A binder for this site on a YARHG domain-containing protein from Bacillota faced a mixed chemical problem. Aromatic and aliphatic side chains, which can be buried away from water, lay close to acidic ones, which are costly to bury without a polar partner. The design was an 82-residue minibinder that met this surface mainly with its first and third helices.

Target sequence: MTIEYVLPNSSNEEISESDLENLSEWEVRIARNEIMARHGRKFNDESLQEYFDNCSWYSGTVDPEEFDKDYENNLNELEKKNIVTIKNYEKEKGYN

Starting binder sequence: DENGNFTNEKVSRPELLFIIIPLLKSIRGKKFDSREARREEVKKLLQEVFEKRKIKFTKENEKEFNELFDFIMDRRERKAKQ

Computed backbone of the complex, before any changes:
Amino acid sequence: MTIEYVLPNSSNEEISESDLENLSEWEVRIARNEIMARHGRKFNDESLQEYFDNCSWYSGTVDPEEFDKDYENNLNELEKKNIVTIKNYEKEKGYN
Amino acid sequence: DENGNFTNEKVSRPELLFIIIPLLKSIRGKKFDSREARREEVKKLLQEVFEKRKIKFTKENEKEFNELFDFIMDRRERKAKQ
């Protein structure tokens, strides 16, 4: 079968630290980036691009630079909040 | 694990794919007689990774590997025709 979402509700529910504590570093990175991948964002990072290219739900249609120019309108408020939550978790764990 | 024992640590599909992709890249220039031959080489390399990490390579991991491997190969074959 195909690769499923790491955090399937990250576009419509608030993510907490407890949702992240069972995930590996790579899974946390995927969880953050899949929020944008749902909207078709491509990735400059080869590992991310290859991962999402092997997800049946993913269709890369928007260059990362173009997506990021309109970031505020490409993502809803929950998605933006969840990205920040996950970024902060990555920073706290020393993943970045 | 920390004591050097093999564990039944669960390797998620995202983690497995992250391991498999570099393995596929490592054999990129090699020629194989069939998809099955390529599968066996990649599986061998994957098992070596699991051994180094002291994680048991289970029937579940093998099933997941086979599914992911076929998905990746099918996608590559479609791209090659474009």

All structures and binding effects described here were computed, and none was measured. Each mutant was made from the current lead, the best design up to that point, and compared with it.

## Mutant 1: E67Y

Binder Glu67, in helix 3, only grazed target Met1. E67Y, placed in the starting design, seemed from the prediction to be unfavorable to binding. The mutant had no reliable pose, and the faint original contact did not explain the loss.

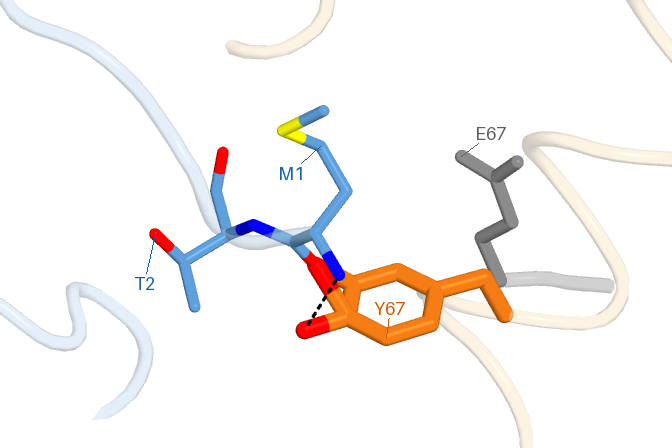
E67Y near target Met1 and Thr2, with the old side chain in gray, the new one in orange and target residues in blue. Dashes in these pictures mark polar contacts in a single prediction; the discussion ignores those that don't recur across predictions.

## Mutant 2: F6L

Binder Phe6 lay in a loop, with no lasting contact with the target. Set against the starting design, the F6L variant was predicted to bind about equally well. Leu6 also stayed clear of the target. A salt bridge from binder Lys25 to target Glu50 disappeared at no evident cost, suggesting that it contributed little. The mutation was not kept.

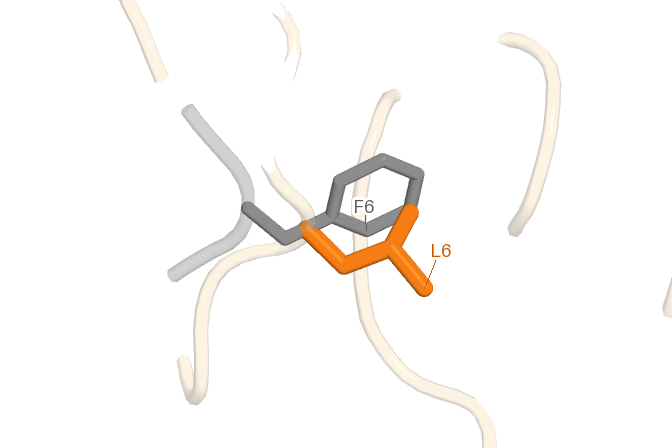
F6L, with no target residue close enough to be drawn.

## Mutant 3: R13W

Binder Arg13, in helix 1, brushed target Met1. It was changed to tryptophan, and the predicted outcome was a decline in binding. No trustworthy pose emerged. A rigid indole may have fitted poorly beside the target's N-terminus, where a flexible, charged chain could adapt.

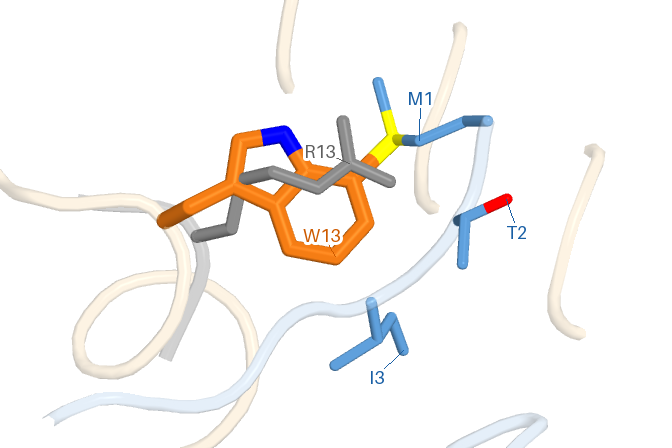
R13W beside target Met1, Thr2 and Ile3.

## Mutant 4: F18L

Binder Phe18, in helix 1, rested against target Trp26. In the model, F18L appeared unfavorable to binding, and the mutant could not be placed on the target with confidence. Leucine kept the hydrophobic character, so its shorter, branched shape was the likelier problem. The starting design remained the lead.

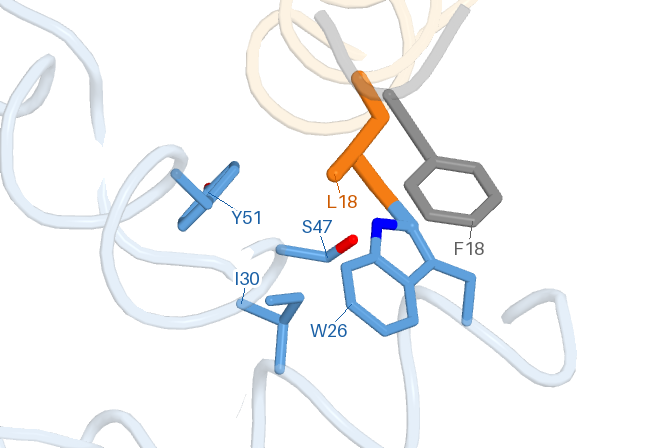
F18L among target Trp26, Ile30, Ser47 and Tyr51.

## Mutant 5: P22Q

Binder Pro22 sat within helix 1 and made no consistent target contact. Compared with the starting design, the P22Q variant was a stronger predicted binder, and it became the current lead.

Gln22 hydrogen-bonded to target Ser47. Binder Ile21 gained packing against target Tyr51, while binder Arg28 and Arg75 formed salt bridges with target Glu46 and Asp53, respectively. Binder Glu15 drew away from the like charge of target Glu27, and binder Lys25 lost its bridge to target Glu50. Proline lacks the backbone NH that a helix uses for hydrogen bonding, so replacing it may have let the whole helix settle differently.

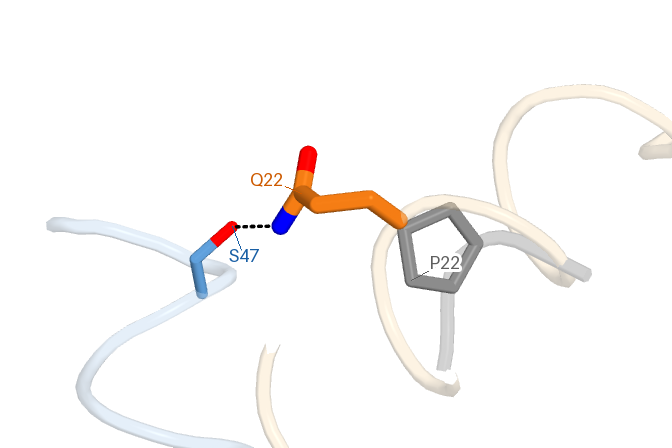
P22Q with target Ser47.

## Mutant 6: K25V

In the current lead, binder Lys25 of helix 1 hydrogen-bonded to target Ser47. When valine took its place, the computed outcome was a large improvement in binding, and K25V was carried forward.

Val25 packed against target Glu46. Binder Glu15 now lay against target Trp26 and Glu27, despite the latter's like charge. Hydrogen bonds from binder Pro14 to target Trp26 and from binder Gln22 to target Ser47 were lost, as was the contact of binder Leu68 with target Ile3. Valine may have suited the hydrocarbon part of the glutamate side chain while avoiding the cost of stripping water from a lysine. An acidic neighbor did not necessarily call for a positive charge.

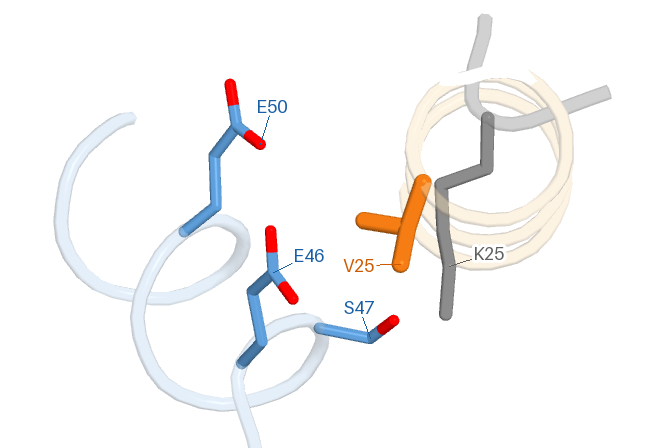
K25V near target Glu46, Ser47 and Glu50.

## Mutant 7: F18H

Binder Phe18 now nestled among target Trp26, Ile30, Ser47, Leu48 and Tyr51. Placed in the current lead, F18H was predicted to be very unfavorable to binding. No dependable pose was found. Histidine is aromatic but smaller and more polar, and it probably could neither fill this largely hydrophobic pocket nor satisfy its ring nitrogens there.

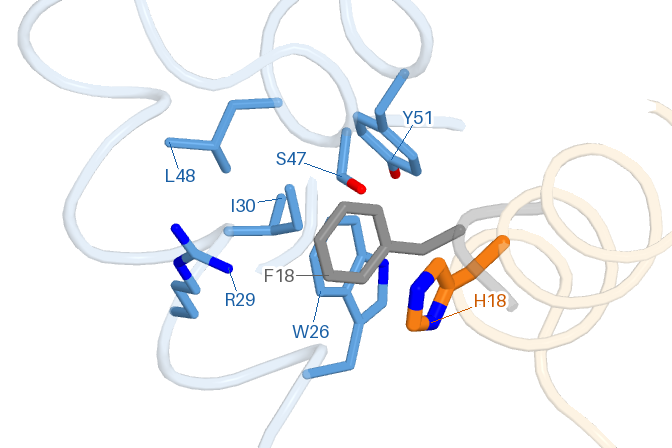
F18H among target Trp26, Arg29, Ile30, Ser47, Leu48 and Tyr51.

## Mutant 8: F18M

The same binder phenylalanine, in its pocket by target Trp26 and Tyr51, was replaced with methionine. Against the current lead, the F18M variant was an equivalent binder in the prediction. Met18 reached all the same target residues, although binder Val25 lost touch with target Glu46. Together with the leucine and histidine mutants, this suggested that the pocket needed nonpolar reach more than an aromatic ring. Phe18 was retained.

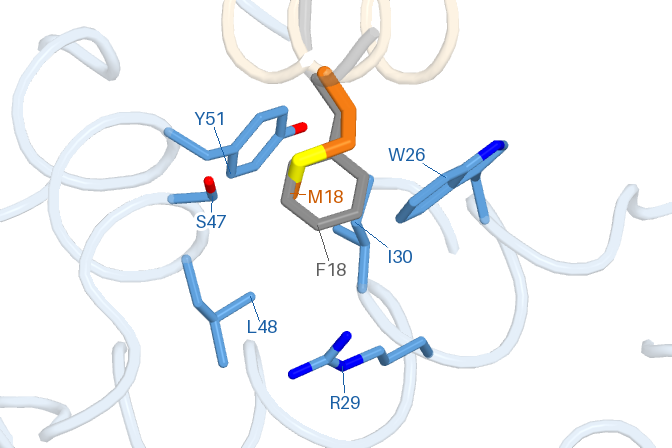
F18M among target Trp26, Arg29, Ile30, Ser47, Leu48 and Tyr51.

## Mutant 9: R75K

Binder Arg75, in helix 3, hydrogen-bonded to the backbone of target Asp53 and leaned on both Asp53 and Asn54. Its exchange for lysine brought essentially no change in predicted binding. Lys75 reproduced those contacts, so either long chain ending in a charged hydrogen-bond donor apparently served. The lead kept arginine.

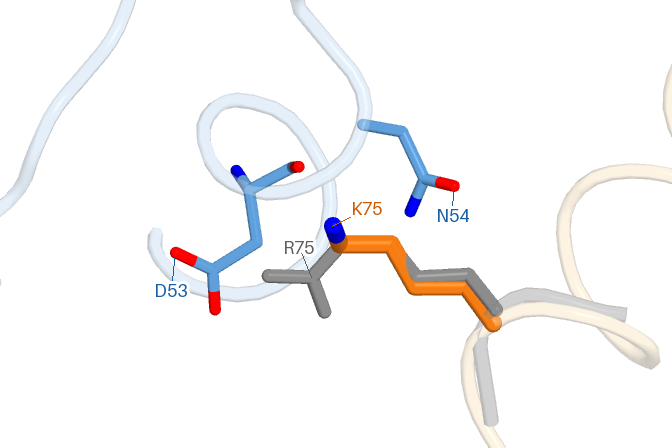
R75K beside target Asp53 and Asn54.

## Mutant 10: F71M

Binder Phe71, in helix 3, lay against target Asn54. In the current lead, F71M appeared favorable to modelled binding, and it was adopted. Met71 kept that contact and also reached target Met1 and Ile3. Its flexible chain probably followed the surface between the target's helix and N-terminal segment more closely than a rigid ring could.

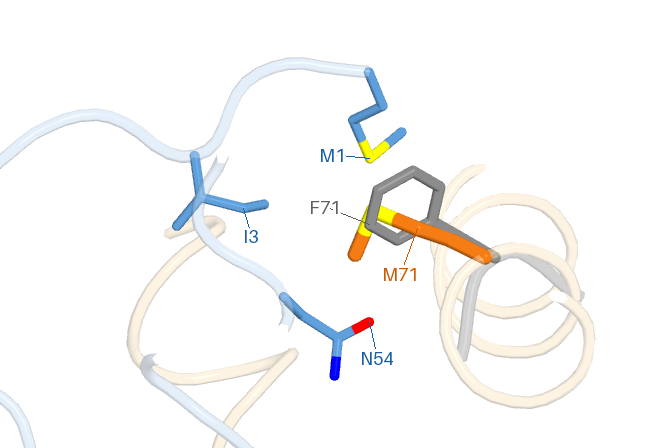
F71M with target Met1, Ile3 and Asn54.

## Mutant 11: L17F

Binder Leu17, in helix 1, packed against target Ile3 and Tyr51. Set beside the current lead, the L17F variant was a much weaker predicted binder.

Phe17 kept those partners and added target Asn54, while binder Gln22 and Arg28 gained packing against target Trp26 and Glu46, respectively. However, binder Pro14 lost target Tyr51, binder Leu68 lost target Met1, and binder Met71 lost target Asn54. The larger ring seemed to gain its contact by displacing well-seated neighbors.

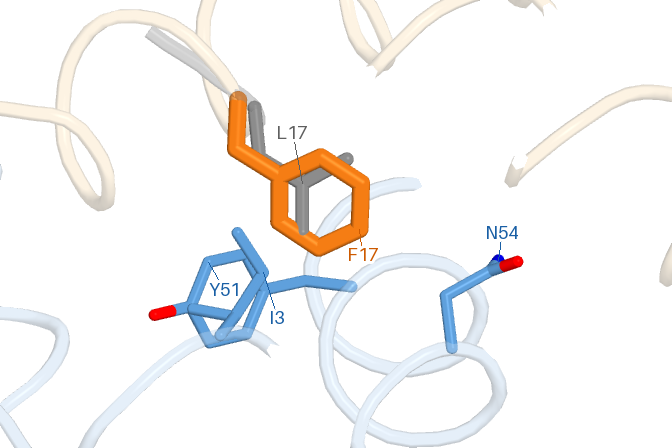
L17F with target Ile3, Tyr51 and Asn54.

## Mutant 12: R76Y

Binder Arg76, in helix 3, formed a salt bridge with target Glu50. It was changed to tyrosine, and predicted binding declined sharply. Tyr76 still hydrogen-bonded to that glutamate, but a neutral hydroxyl could not offset its charge. The loss of ion pairing was the likely cause.

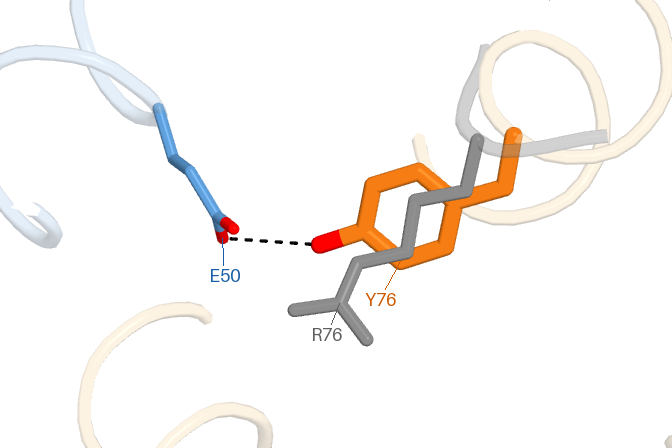
R76Y opposite target Glu50.

## Mutant 13: I72V

Binder Ile72, in helix 3, made only glancing contact with target Glu50 and Asn54. I72V seemed inconsequential for predicted binding and was not adopted. Val72 touched the same residues just as lightly, so the extra carbon of isoleucine probably did little at the interface.

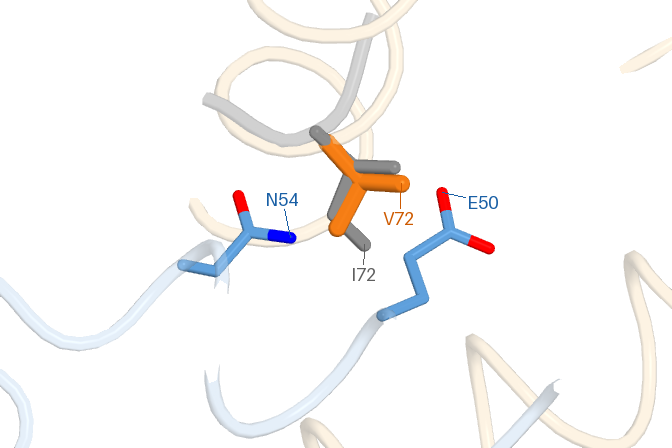
I72V near target Glu50 and Asn54.

## Mutant 14: P14D

Binder Pro14, near the start of helix 1, sat against target Glu4, Val6 and Tyr51. Relative to the current lead, the P14D variant was expected to bind far more weakly, and it gave no credible pose. Aspartate would have put a negative charge against nonpolar groups and close to target Glu4. Unlike the proline at binder position 22, this one offered useful packing, and it sat where helices readily accommodate proline.

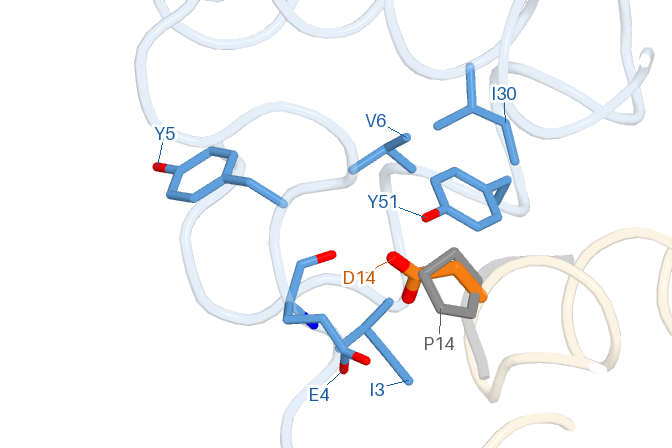
P14D laid onto the earlier design's pose, with target Ile3, Glu4, Tyr5, Val6, Ile30 and Tyr51.

## Mutant 15: E15I

Binder Glu15, in helix 1, hydrogen-bonded to target Ser24 and packed against target Trp26 and the similarly charged Glu27. With isoleucine in its place, the computed result was a steep decline in binding.

Ile15 retained only the contact with target Glu27. Elsewhere, binder Leu17 gained target Asn54 and binder Val25 lost target Glu46. The hydrogen bond and tryptophan packing had apparently been worth more than relief from charge repulsion.

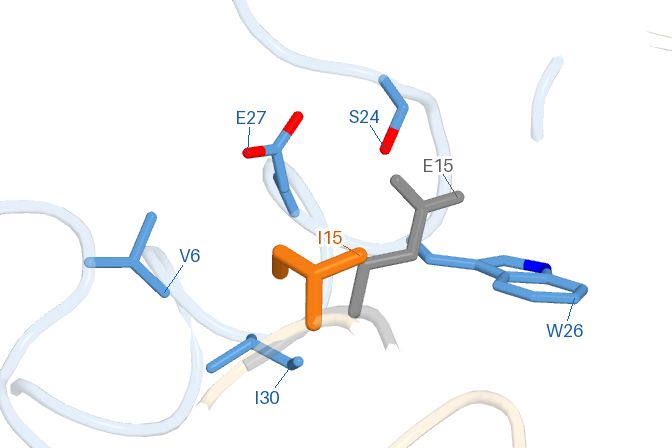
E15I near target Val6, Ser24, Trp26, Glu27 and Ile30.

## Mutant 16: I72F

Binder Ile72, just skimming target Glu50 and Asn54, was next replaced with phenylalanine. I72F appeared strongly unfavorable to predicted binding.

Phe72 packed against target Glu50, and the backbone of binder Pro14 regained its hydrogen bond to target Trp26. But binder Arg13, Glu15 and Phe18 lost their packing against target Ile3, Glu27 and Ile30, respectively. Since valine had been tolerated, excess bulk probably shifted the binder and unseated helix 1.

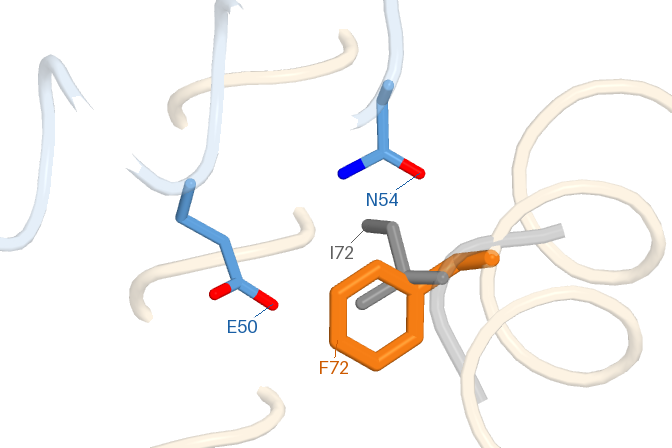
I72F near target Glu50 and Asn54.

## Mutant 17: Q22E

Binder Gln22 by now touched target Trp26 and Ser47 only lightly. The Q22E variant was predicted to bind about as well as the current lead, and glutamine stayed.

Glu22 gained a hydrogen bond to target Trp26 and a salt bridge with target Arg29. Binder Phe18 also reached target Arg29, and binder Ile19 reached target Trp26. The cost of desolvating a carboxylate may have cancelled these gains. The tie also fitted the idea that P22Q had helped mainly by removing proline.

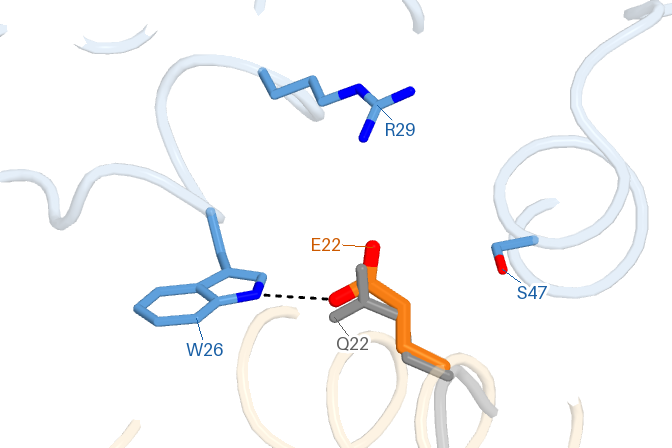
Q22E with target Trp26, Arg29 and Ser47.

## Mutant 18: L68G

Binder Leu68, in helix 3, rested on target Met1. Its side chain was removed, and predicted binding was essentially unchanged. Gly68 scarcely reached that methionine, and binder Arg13 lost both its hydrogen bond to the backbone of target Thr2 and its packing against target Ile3. These contacts at the edge of the site seemed dispensable. The lead kept leucine.

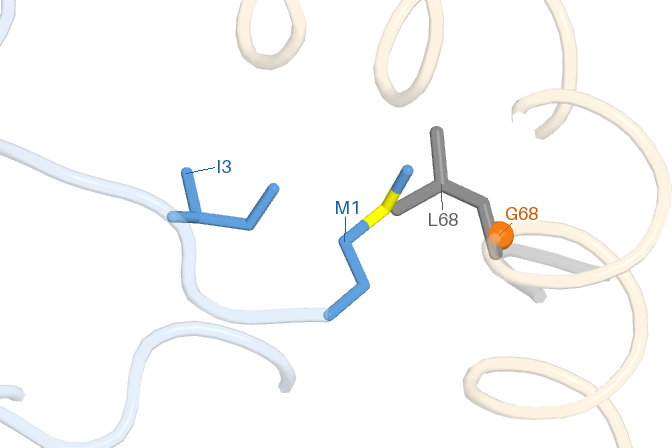
L68G near target Met1 and Ile3.

## What the predictions favored

The best design was P22Q/K25V/F71M. It had a confidently modelled interface and was predicted to bind far better than the starting design.

Final binder sequence: DENGNFTNEKVSRPELLFIIIQLLVSIRGKKFDSREARREEVKKLLQEVFEKRKIKFTKENEKEFNELFDMIMDRRERKAKQ

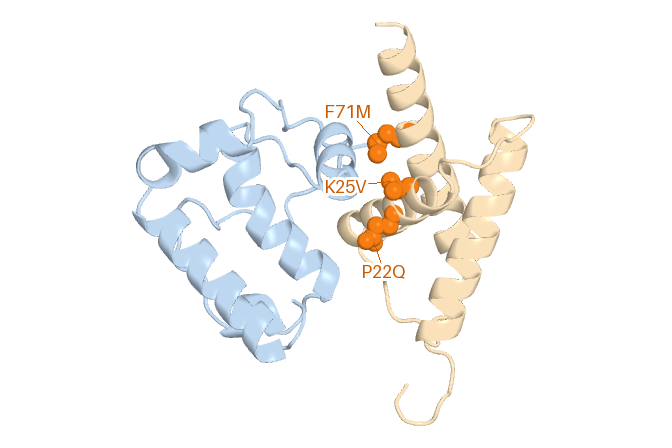
The final complex, with the target in pale blue, the binder in pale orange and the side chains that differ from the start as orange spheres.

The predictions favored a closely fitted nonpolar center around target Ile3, Val6, Trp26, Ile30 and Tyr51, supplied by binder Pro14, Leu17 and Phe18. Binder Ile21 also packed here but was never varied. Position 18 needed a nonpolar side chain with reach, either phenylalanine or methionine. On either side, flexible methionine at binder position 71 spanned target Met1, Ile3 and Asn54, and compact valine at position 25 lay against target Glu46.

Among the polar contacts, the predictions favored binder Glu15 hydrogen-bonded to target Ser24 and binder Arg76 paired with target Glu50. Either arginine or lysine at binder position 75 could serve the backbone of target Asp53. Position 22 did better with glutamine than with proline, and glutamate matched glutamine, while positions 6 and 68 tolerated smaller side chains.

The changes to avoid in the binder, by these predictions, were large aromatic rings at positions 13, 17, 67 and 72, leucine or histidine at 18, aspartate at 14, and the replacement of Glu15 or Arg76 with a bulky uncharged residue.